The target is a ChrR-like cupin domain-containing protein from Pseudomonadota.

Target sequence: MLHLTKSARQYEETGIPGVRFSTVWGENGTGSDFIAFEAGARFPLHDHEGPEEILMVSGKIRFGDLVMSPGDYLRMGPGEQHDAEALEDSVFFLAHIGGAIIKE

Starting antibody Fv, with the heavy (H:) and light (L:) chains each numbered sequentially and target residues left unprefixed: VH: QVQLVQSGAEVKKPGASVKVSCKASGYTFKYALYHWVRQAPGQGLEWMGRIAPYDGDTKYAPRLQDRVTMTRDTSTSTVYMELSSLRSEDTAVYYCASHHFWGAYWGQGTTVTVSS VL: DVVMTQSPLSLPVTLGQPASISCKSSQSWGEDQITFTLNWFQQRPGQSPRRLIYQNSSRDPGVPDRFSGSGSGTDFTLKISRVEAEDVGVYYCLQIKNDRWLFGQGTRLEIK

A model of the two together, with the target as the first chain:
Amino acid sequence: MLHLTKSARQYEETGIPGVRFSTVWGENGTGSDFIAFEAGARFPLHDHEGPEEILMVSGKIRFGDLVMSPGDYLRMGPGEQHDAEALEDSVFFLAHIGGAIIKE
Amino acid sequence: QVQLVQSGAEVKKPGASVKVSCKASGYTFKYALYHWVRQAPGQGLEWMGRIAPYDGDTKYAPRLQDRVTMTRDTSTSTVYMELSSLRSEDTAVYYCASHHFWGAYWGQGTTVTVSS
Amino acid sequence: DVVMTQSPLSLPVTLGQPASISCKSSQSWGEDQITFTLNWFQQRPGQSPRRLIYQNSSRDPGVPDRFSGSGSGTDFTLKISRVEAEDVGVYYCLQIKNDRWLFGQGTRLEIK
Repeated sequence: MLHLTKSARQYEETGIPGVRFSTVWGENGTGSDFIAFEAGARFPLHDHEGPEEILMVSGKIRFGDLVMSPGDYLRMGPGEQHDAEALEDSVFFLAHIGGAIIKE
Repeated sequence: QVQLVQSGAEVKKPGASVKVSCKASGYTFKYALYHWVRQAPGQGLEWMGRIAPYDGDTKYAPRLQDRVTMTRDTSTSTVYMELSSLRSEDTAVYYCASHHFWGAYWGQGTTVTVSS
Repeated sequence: DVVMTQSPLSLPVTLGQPASISCKSSQSWGEDQITFTLNWFQQRPGQSPRRLIYQNSSRDPGVPDRFSGSGSGTDFTLKISRVEAEDVGVYYCLQIKNDRWLFGQGTRLEIK
């Protein structure tokens, strides 16, 4: 059993301004993370090595053409490229197999 | 395949400066973080700082912040570390490194010798 | 400032036997919490450092499964289930805190 409190999250920088991650668990590129965006931060156009699931926790983020609010869910897989932009300070939960493949 | 290739060895006198380069190939340079780590002879690893090529943002180790400058050139996919006011205790191998969850990549190291 | 303290600093091991290296943080992350900013590196004689373990327990590609990382709170451990001749070198823990890298002082592993 793994329990991580909100206050125990330890965000690391990604090399992309305003985008940080806090790992819940991970093994060989499979795992779960909380992703934090500052308002206006952008993640570049990217593809996916495997499926990913996103649950919005707080804020508002545009994923490609979709605007997601707290409680919204999104599942994506290989070939489904998109960018992301935070419309306000935001956090989402990410479960994934593999990582992002940056296209820009 | 990701590679980090560093500039060659340097011999300097006390009070001089040294600038070491690290050229990246094999992935998107702009979106990675590049760290500099040095190792004096027979000693452990000492983190010097890091640069984010996306916007040139830098963070330096407090012990070195007055003497270290890190820069990048996105057109050549190269990061630089410059250390000024060299002392004999700055004699070390200087490494650049890039860390990701999919892999960690280290340059071959650049030996800097400071001697009078 | 967080200090990472490794023990032992020198670790002679008989070939084929297990080895265990401790890394302790001066700052607690709490009893029920796991930090994923803890990494382990190997530096073989004359070589650049190589990451073995990232995010506390994840092995990098190509790292043999005889290497395992674990820990929580202030106490972290790298284990080698059966030491081989190529495992000779210095092992470092690395804690990432406030985007800065904090290395332990290193543990020299030798075959006795």

All structures and effects on binding described here come from computational prediction, not from experiment.

## Round 1: H:R50Y

The mutation H:R50Y, in CDR-H2, is predicted to weaken binding greatly. In the starting design, H:R50 forms a salt bridge with E13, an acidic residue in a target loop. Tyrosine has no positive charge to offer, and it makes no stable contact with the target.

The antibody also settles into a different pose. H:H35 gains a hydrogen bond to E13, H:L33 a backbone hydrogen bond with G15, and H:Y31 a contact with E104. In exchange, H:Y31 leaves I16, H:L33 leaves E13 and H:Y54 leaves P17. The salt bridge may therefore help hold the heavy chain in register with this loop. The starting design is retained.

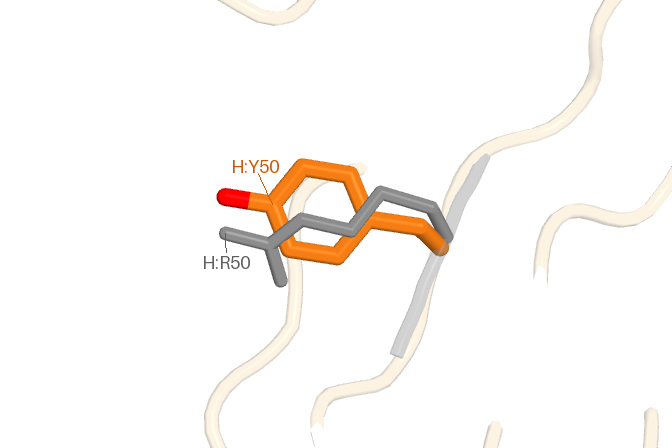
H:R50Y, with the old side chain in gray overlaid on the new pose and the new one in orange; target residues, blue in these close-ups, are too distant to appear here. Throughout, dashed lines are the polar contacts of just the one model drawn; the description keeps to bonds found in a majority of the models.

## Round 2: H:D55T

Replacing H:D55 with threonine is also predicted to weaken binding sharply. This CDR-H2 aspartate only grazes P17, and the threonine has no consistent target contact. Elsewhere, H:Y31 loses its packing against I102.

These small changes do not readily explain so large an effect. Aspartate often stabilizes turns, so a β-branched replacement could disturb the shape of CDR-H2, but that is conjecture. The mutation is discarded.

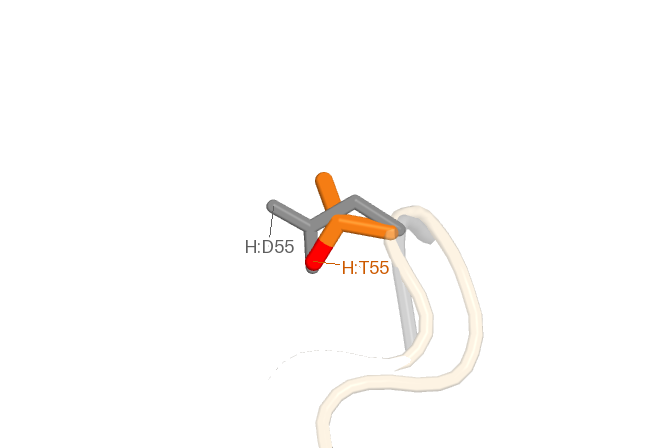
H:D55T, with the earlier antibody overlaid on the new pose and no target residue near enough to show.

## Round 3: H:L33F

With H:L33F in CDR-H1, the model predicts much weaker binding. The original leucine packs against E13, T14 and G15, whereas the phenylalanine variant cannot be placed on the target with confidence.

Glycine has no side chain, so packing against G15 means lying close to the target backbone. A rigid aromatic ring may fit that space poorly, even though it is hydrophobic like leucine. H:L33 stays.

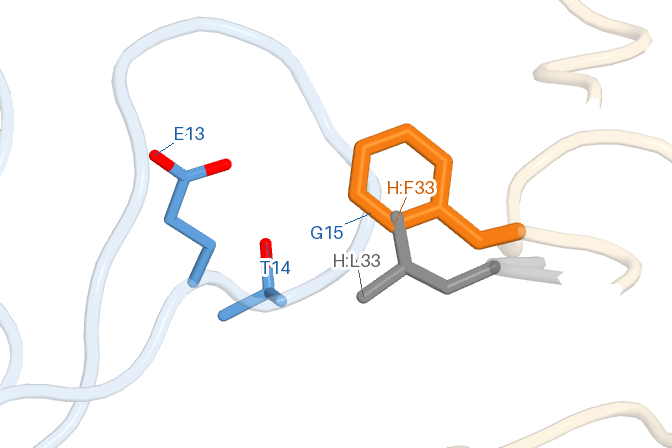
H:L33F beside target residues E13, T14 and G15.

## Round 4: H:R50I

H:R50I is predicted to weaken binding severely. Isoleucine is short, branched and nonpolar, so it cannot reproduce the arginine's salt bridge with E13, and no reliable pose emerges. Together with the tyrosine result, this suggests that hydrophobic bulk is no substitute for a positive charge here. The starting design remains the best design so far.

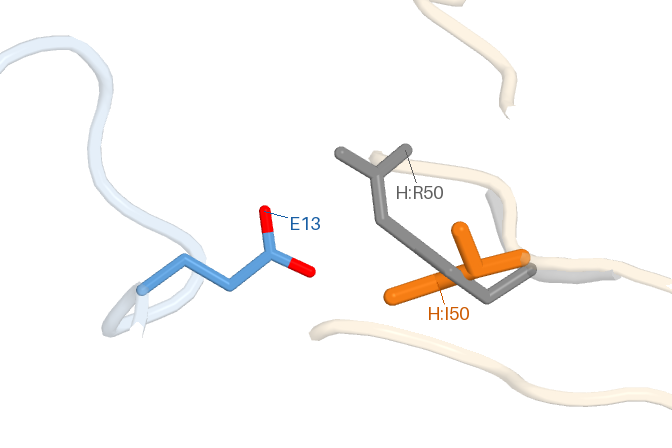
H:R50I near E13, with the variant overlaid on the earlier design's pose.

## Round 5: L:D99T

In CDR-L3, L:D99T is predicted to weaken binding. The aspartate has mixed surroundings: it forms a salt bridge with R20 on a target strand, but it also packs against E13, which shares its negative charge.

Threonine keeps the packing on E13 and removes both charge interactions. An unfavorable approach between H:K59 and R20 disappears too. In this design, losing the salt bridge appears to cost more than relieving the repulsions returns, and the aspartate is kept.

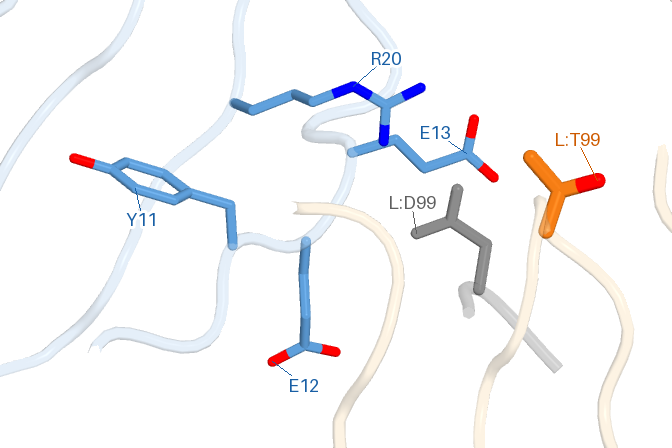
L:D99T with target residues Y11, E12, E13 and R20.

## Round 6: H:Y31W

A large predicted weakening of binding follows from H:Y31W. This CDR-H1 tyrosine packs against I16, P44 and I102, a nonpolar patch assembled from distant parts of the target sequence. With tryptophan, the model finds no trustworthy arrangement of the complex.

Such a patch suits an aromatic ring, but the larger indole may be the wrong size or shape for it. The tyrosine is retained.

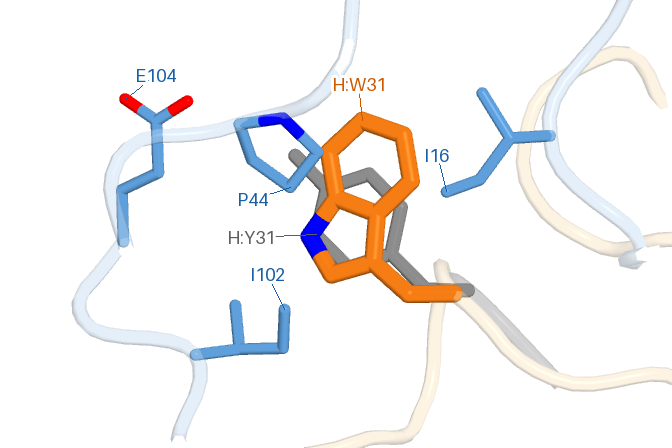
H:Y31W among target residues I16, P44, I102 and E104.

## Round 7: L:T35D and L:F36T

The paired CDR-L1 mutations L:T35D and L:F36T are predicted to strengthen binding. Beforehand, L:T35 only brushes Q10, and L:F36 scarcely reaches E12. Afterward, L:D35 packs on Y11 and accepts a hydrogen bond from its backbone, while L:T36 uses its own backbone to hydrogen bond with Q10. L:Q55 gains packing on E12, and H:K59 no longer lies close to the like-charged R20.

Small polar residues plausibly let CDR-L1 lie more closely along this polar stretch of the target. Because the mutations arrive together, neither can be credited alone. Both are carried forward in the new best design so far.

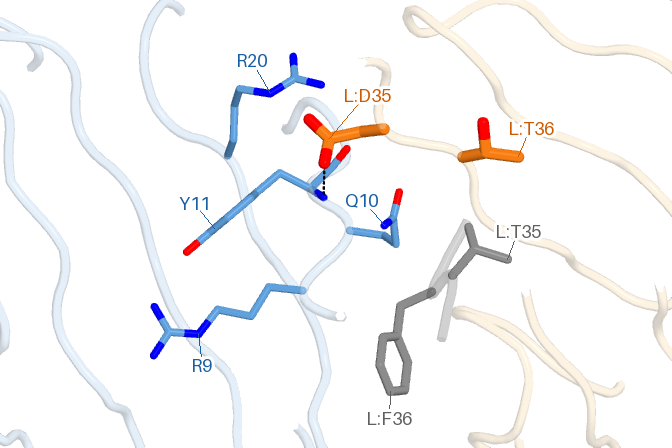
L:T35D and L:F36T near R9, Q10, Y11 and R20, with the earlier antibody overlaid on the new pose.

## Round 8: H:L33K and H:D55S

Combining H:L33K with H:D55S is predicted to weaken binding greatly. The best design so far has H:L33 packed on E13, T14 and G15, with H:D55 at the fringe of P17. The double mutant yields no dependable pose.

A lysine near E13 might seem attractive, but it replaces a compact nonpolar side chain with a charge that may be costly to bury. Position H:55 has also proved sensitive, so either mutation or both could be responsible. Neither is kept.

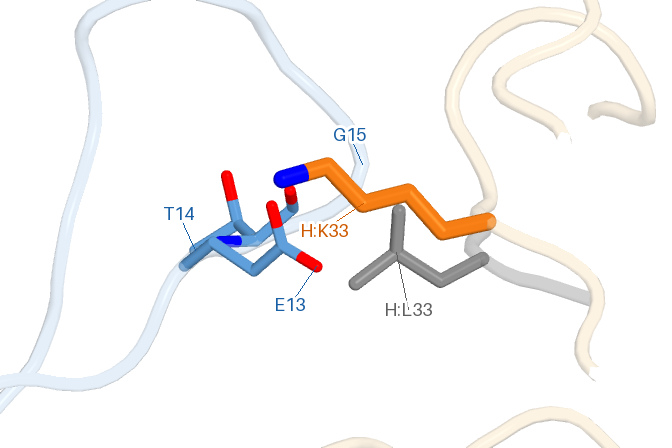
H:L33K beside E13, T14 and G15, with the variant overlaid on the earlier design's pose.

## Round 9: H:A52R

The CDR-H2 mutation H:A52R is predicted to strengthen binding. Alanine makes no lasting contact with the target here. Arginine reaches across to form a salt bridge with E13, joining H:R50, and also packs against G15 and P17. The hydrogen bond from L:D35 to the Y11 backbone is lost.

Both parts of the arginine seem useful: its long hydrocarbon segment can lie along the loop while its guanidinium group meets the carboxylate. H:A52R joins the light-chain mutations in the best design so far.

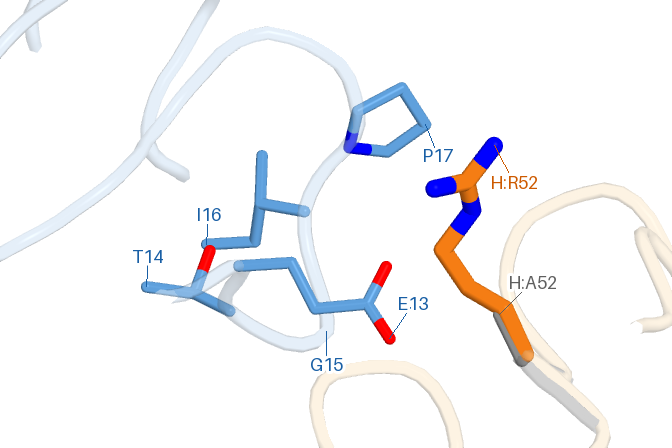
H:A52R against the target loop of E13, T14, G15, I16 and P17.

## Round 10: L:D99G

L:D99G leaves predicted binding essentially unchanged. At this stage, L:D99 forms a salt bridge with R20, packs on E13 and hydrogen bonds to its backbone, despite their like charges. Glycine gives up these interactions, repulsion included, and only skims E13.

Meanwhile, L:D35 forms its own salt bridge with R20 and packs on Q10 and Y11. This compensation may explain the contrast with L:D99T, which was tested before L:D35 was present, although glycine and threonine also differ in shape. With no clear gain, L:D99 stays.

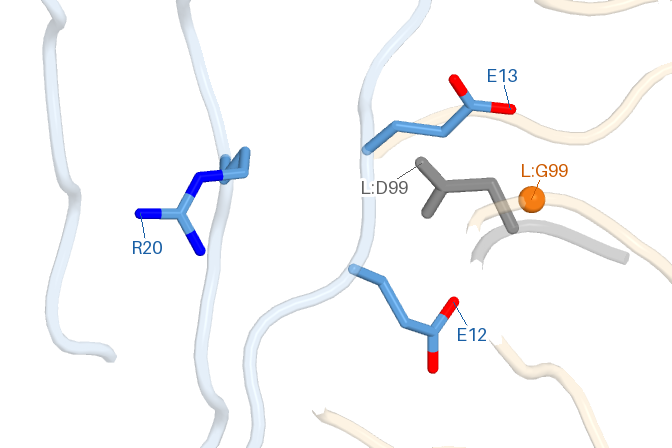
L:D99G near target residues E12, E13 and R20.

## Round 11: H:R50E and L:D99Y

Together, H:R50E and L:D99Y are predicted to weaken binding drastically. Neither new residue maintains contact with the target, so the salt bridges from H:R50 to E13 and from L:D99 to R20 both vanish. Even the unmutated H:R52 loses its salt bridge with E13.

Placing a negative charge where arginine faced E13 is a likely cause, consistent with the earlier results at H:50. The bulky tyrosine may contribute as well, and this round cannot separate them. Both are rejected.

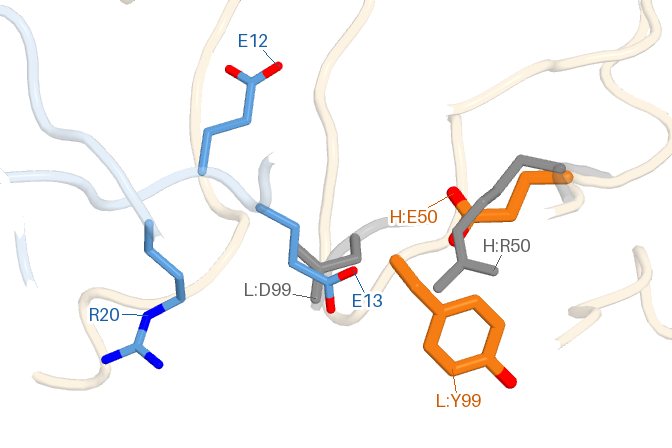
L:D99Y and H:R50E with target residues E12, E13 and R20.

## Round 12: H:R50K and L:S58N

The model predicts that H:R50K with L:S58N weakens binding. Lysine preserves the salt bridge with E13 and packs against that residue. In CDR-L2, the serine had packed on G26 and hydrogen bonded to its backbone, whereas asparagine makes these contacts with T23.

Neighboring contacts rearrange. L:R59 loses its backbone hydrogen bond with G26, and L:Q55 leaves F21 and T23 to pack on Q10. L:L38 gains a backbone hydrogen bond to Q10, and H:W102 packs on the target's G99.

The decline is milder than with the other H:50 variants, which fits a preference for positive charge. It could reflect the displaced CDR-L2, the difference between lysine and arginine, or both. The best design so far is unchanged.

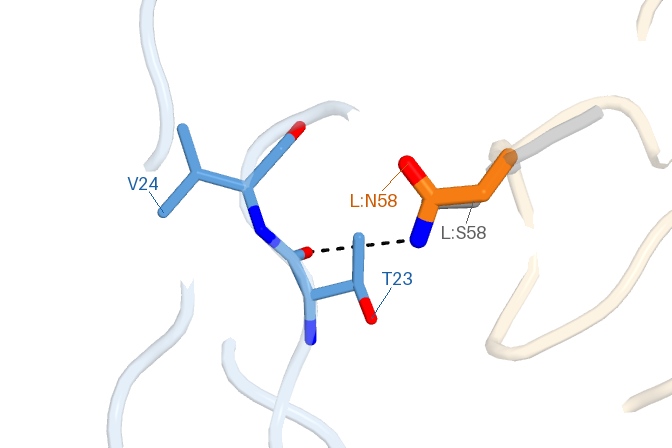
L:S58N near T23 and V24, with the earlier antibody overlaid on the new pose.

## Round 13: H:Y54L

Predicted binding stays about the same with H:Y54L. Leucine packs on P17, as the CDR-H2 tyrosine does. In addition, H:D55 now packs on P17 and L:D35 on Q10.

The proline apparently needs a nonpolar surface opposite it, with no special requirement for an aromatic ring or a hydroxyl group. Leucine is tolerated but brings no advantage, so it is not adopted.

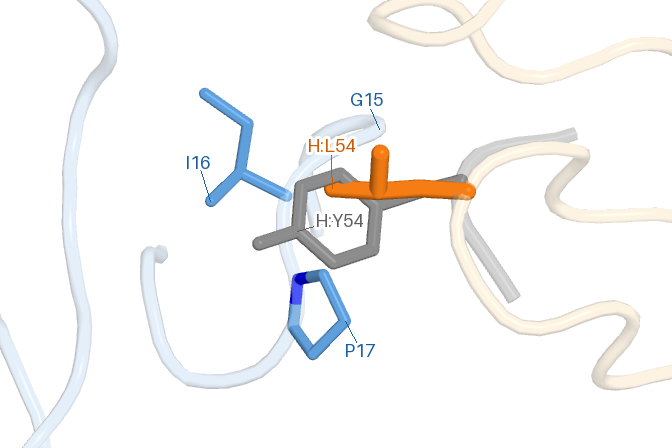
H:Y54L beside target residues G15, I16 and P17.

## Round 14: H:R52H

H:R52H is predicted to weaken binding. Histidine keeps the packing on G15 and P17, adds packing on I16 and hydrogen bonds to the backbone of T14. However, it is shorter than arginine and mostly uncharged at neutral pH, and the salt bridge with E13 is lost.

The charge pair appears to be worth more than the added contacts. H:R52 is retained.

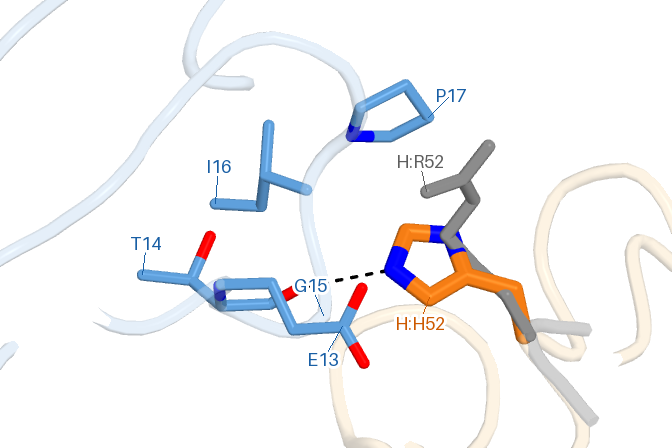
H:R52H alongside E13, T14, G15, I16 and P17.

## Round 15: H:R52M and H:Y54L

The combination of H:R52M and H:Y54L is predicted to weaken binding greatly. H:R52 had paired with E13 and packed on G15 and P17, with H:Y54 also resting on P17. After the change, the model cannot settle on a credible pose.

Since H:Y54L alone is neutral, suspicion falls on methionine, which has length but no charge, or on the combination. The missing salt bridge is unlikely to be the whole explanation, because designs with alanine or histidine at H:52 still dock. Neither mutation is kept.

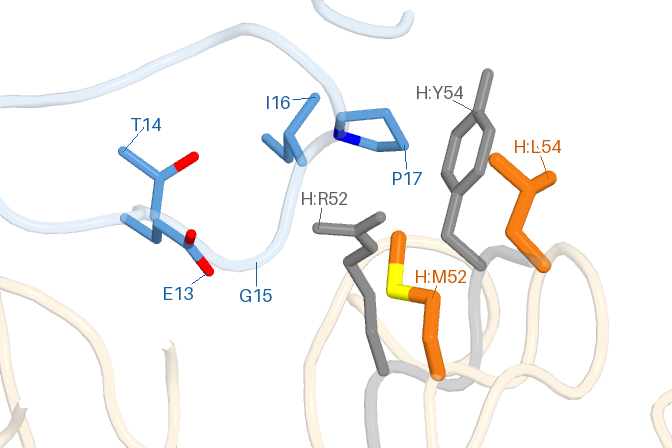
H:R52M and H:Y54L near E13, T14, G15, I16 and P17.

## The resulting design

The best design overall comes from round 9 and carries H:A52R, L:T35D and L:F36T. Its interface is modelled with confidence, and it is predicted to bind much more strongly than the starting antibody.

Final sequence: VH: QVQLVQSGAEVKKPGASVKVSCKASGYTFKYALYHWVRQAPGQGLEWMGRIRPYDGDTKYAPRLQDRVTMTRDTSTSTVYMELSSLRSEDTAVYYCASHHFWGAYWGQGTTVTVSS VL: DVVMTQSPLSLPVTLGQPASISCKSSQSWGEDQIDTTLNWFQQRPGQSPRRLIYQNSSRDPGVPDRFSGSGSGTDFTLKISRVEAEDVGVYYCLQIKNDRWLFGQGTRLEIK

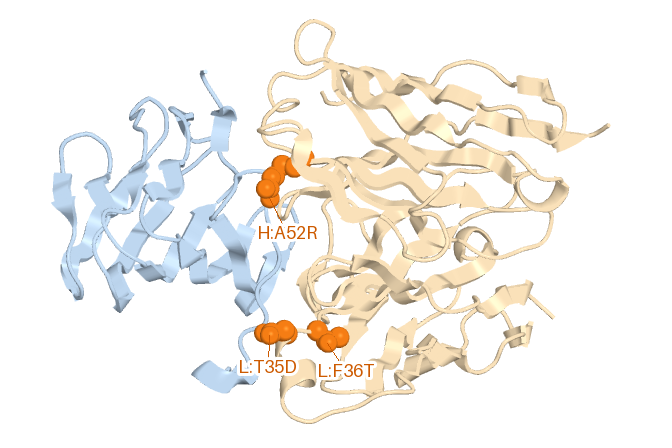
The final complex, with the target in pale blue, the antibody in pale orange and the side chains that differ from the start as orange spheres.

## What the target wants from a binder

The predictions favor positive charge around E13, supplied by arginines at H:50 and H:52. Beside them, they favor closely fitted packing: leucine at H:33 against E13 to G15, tyrosine at H:31 against I16, P44 and I102, and either tyrosine or leucine at H:54 against P17.

On the light chain, they favor the small polar pair L:D35 and L:T36 near Q10, and an acidic partner for R20, normally L:D99. The favored pose also has L:Q55 contacting Q10, E12 and F21 to T23, with L:S58 and L:R59 hydrogen bonded to the G26 backbone and L:R59 paired with E27.

The predictions argue against giving up the positive charge at H:50 or H:52, placing larger aromatic rings at H:31 or H:33, and leaving R20 without a partner. They also favor keeping aspartate at H:55, even though it makes little direct contact with the target.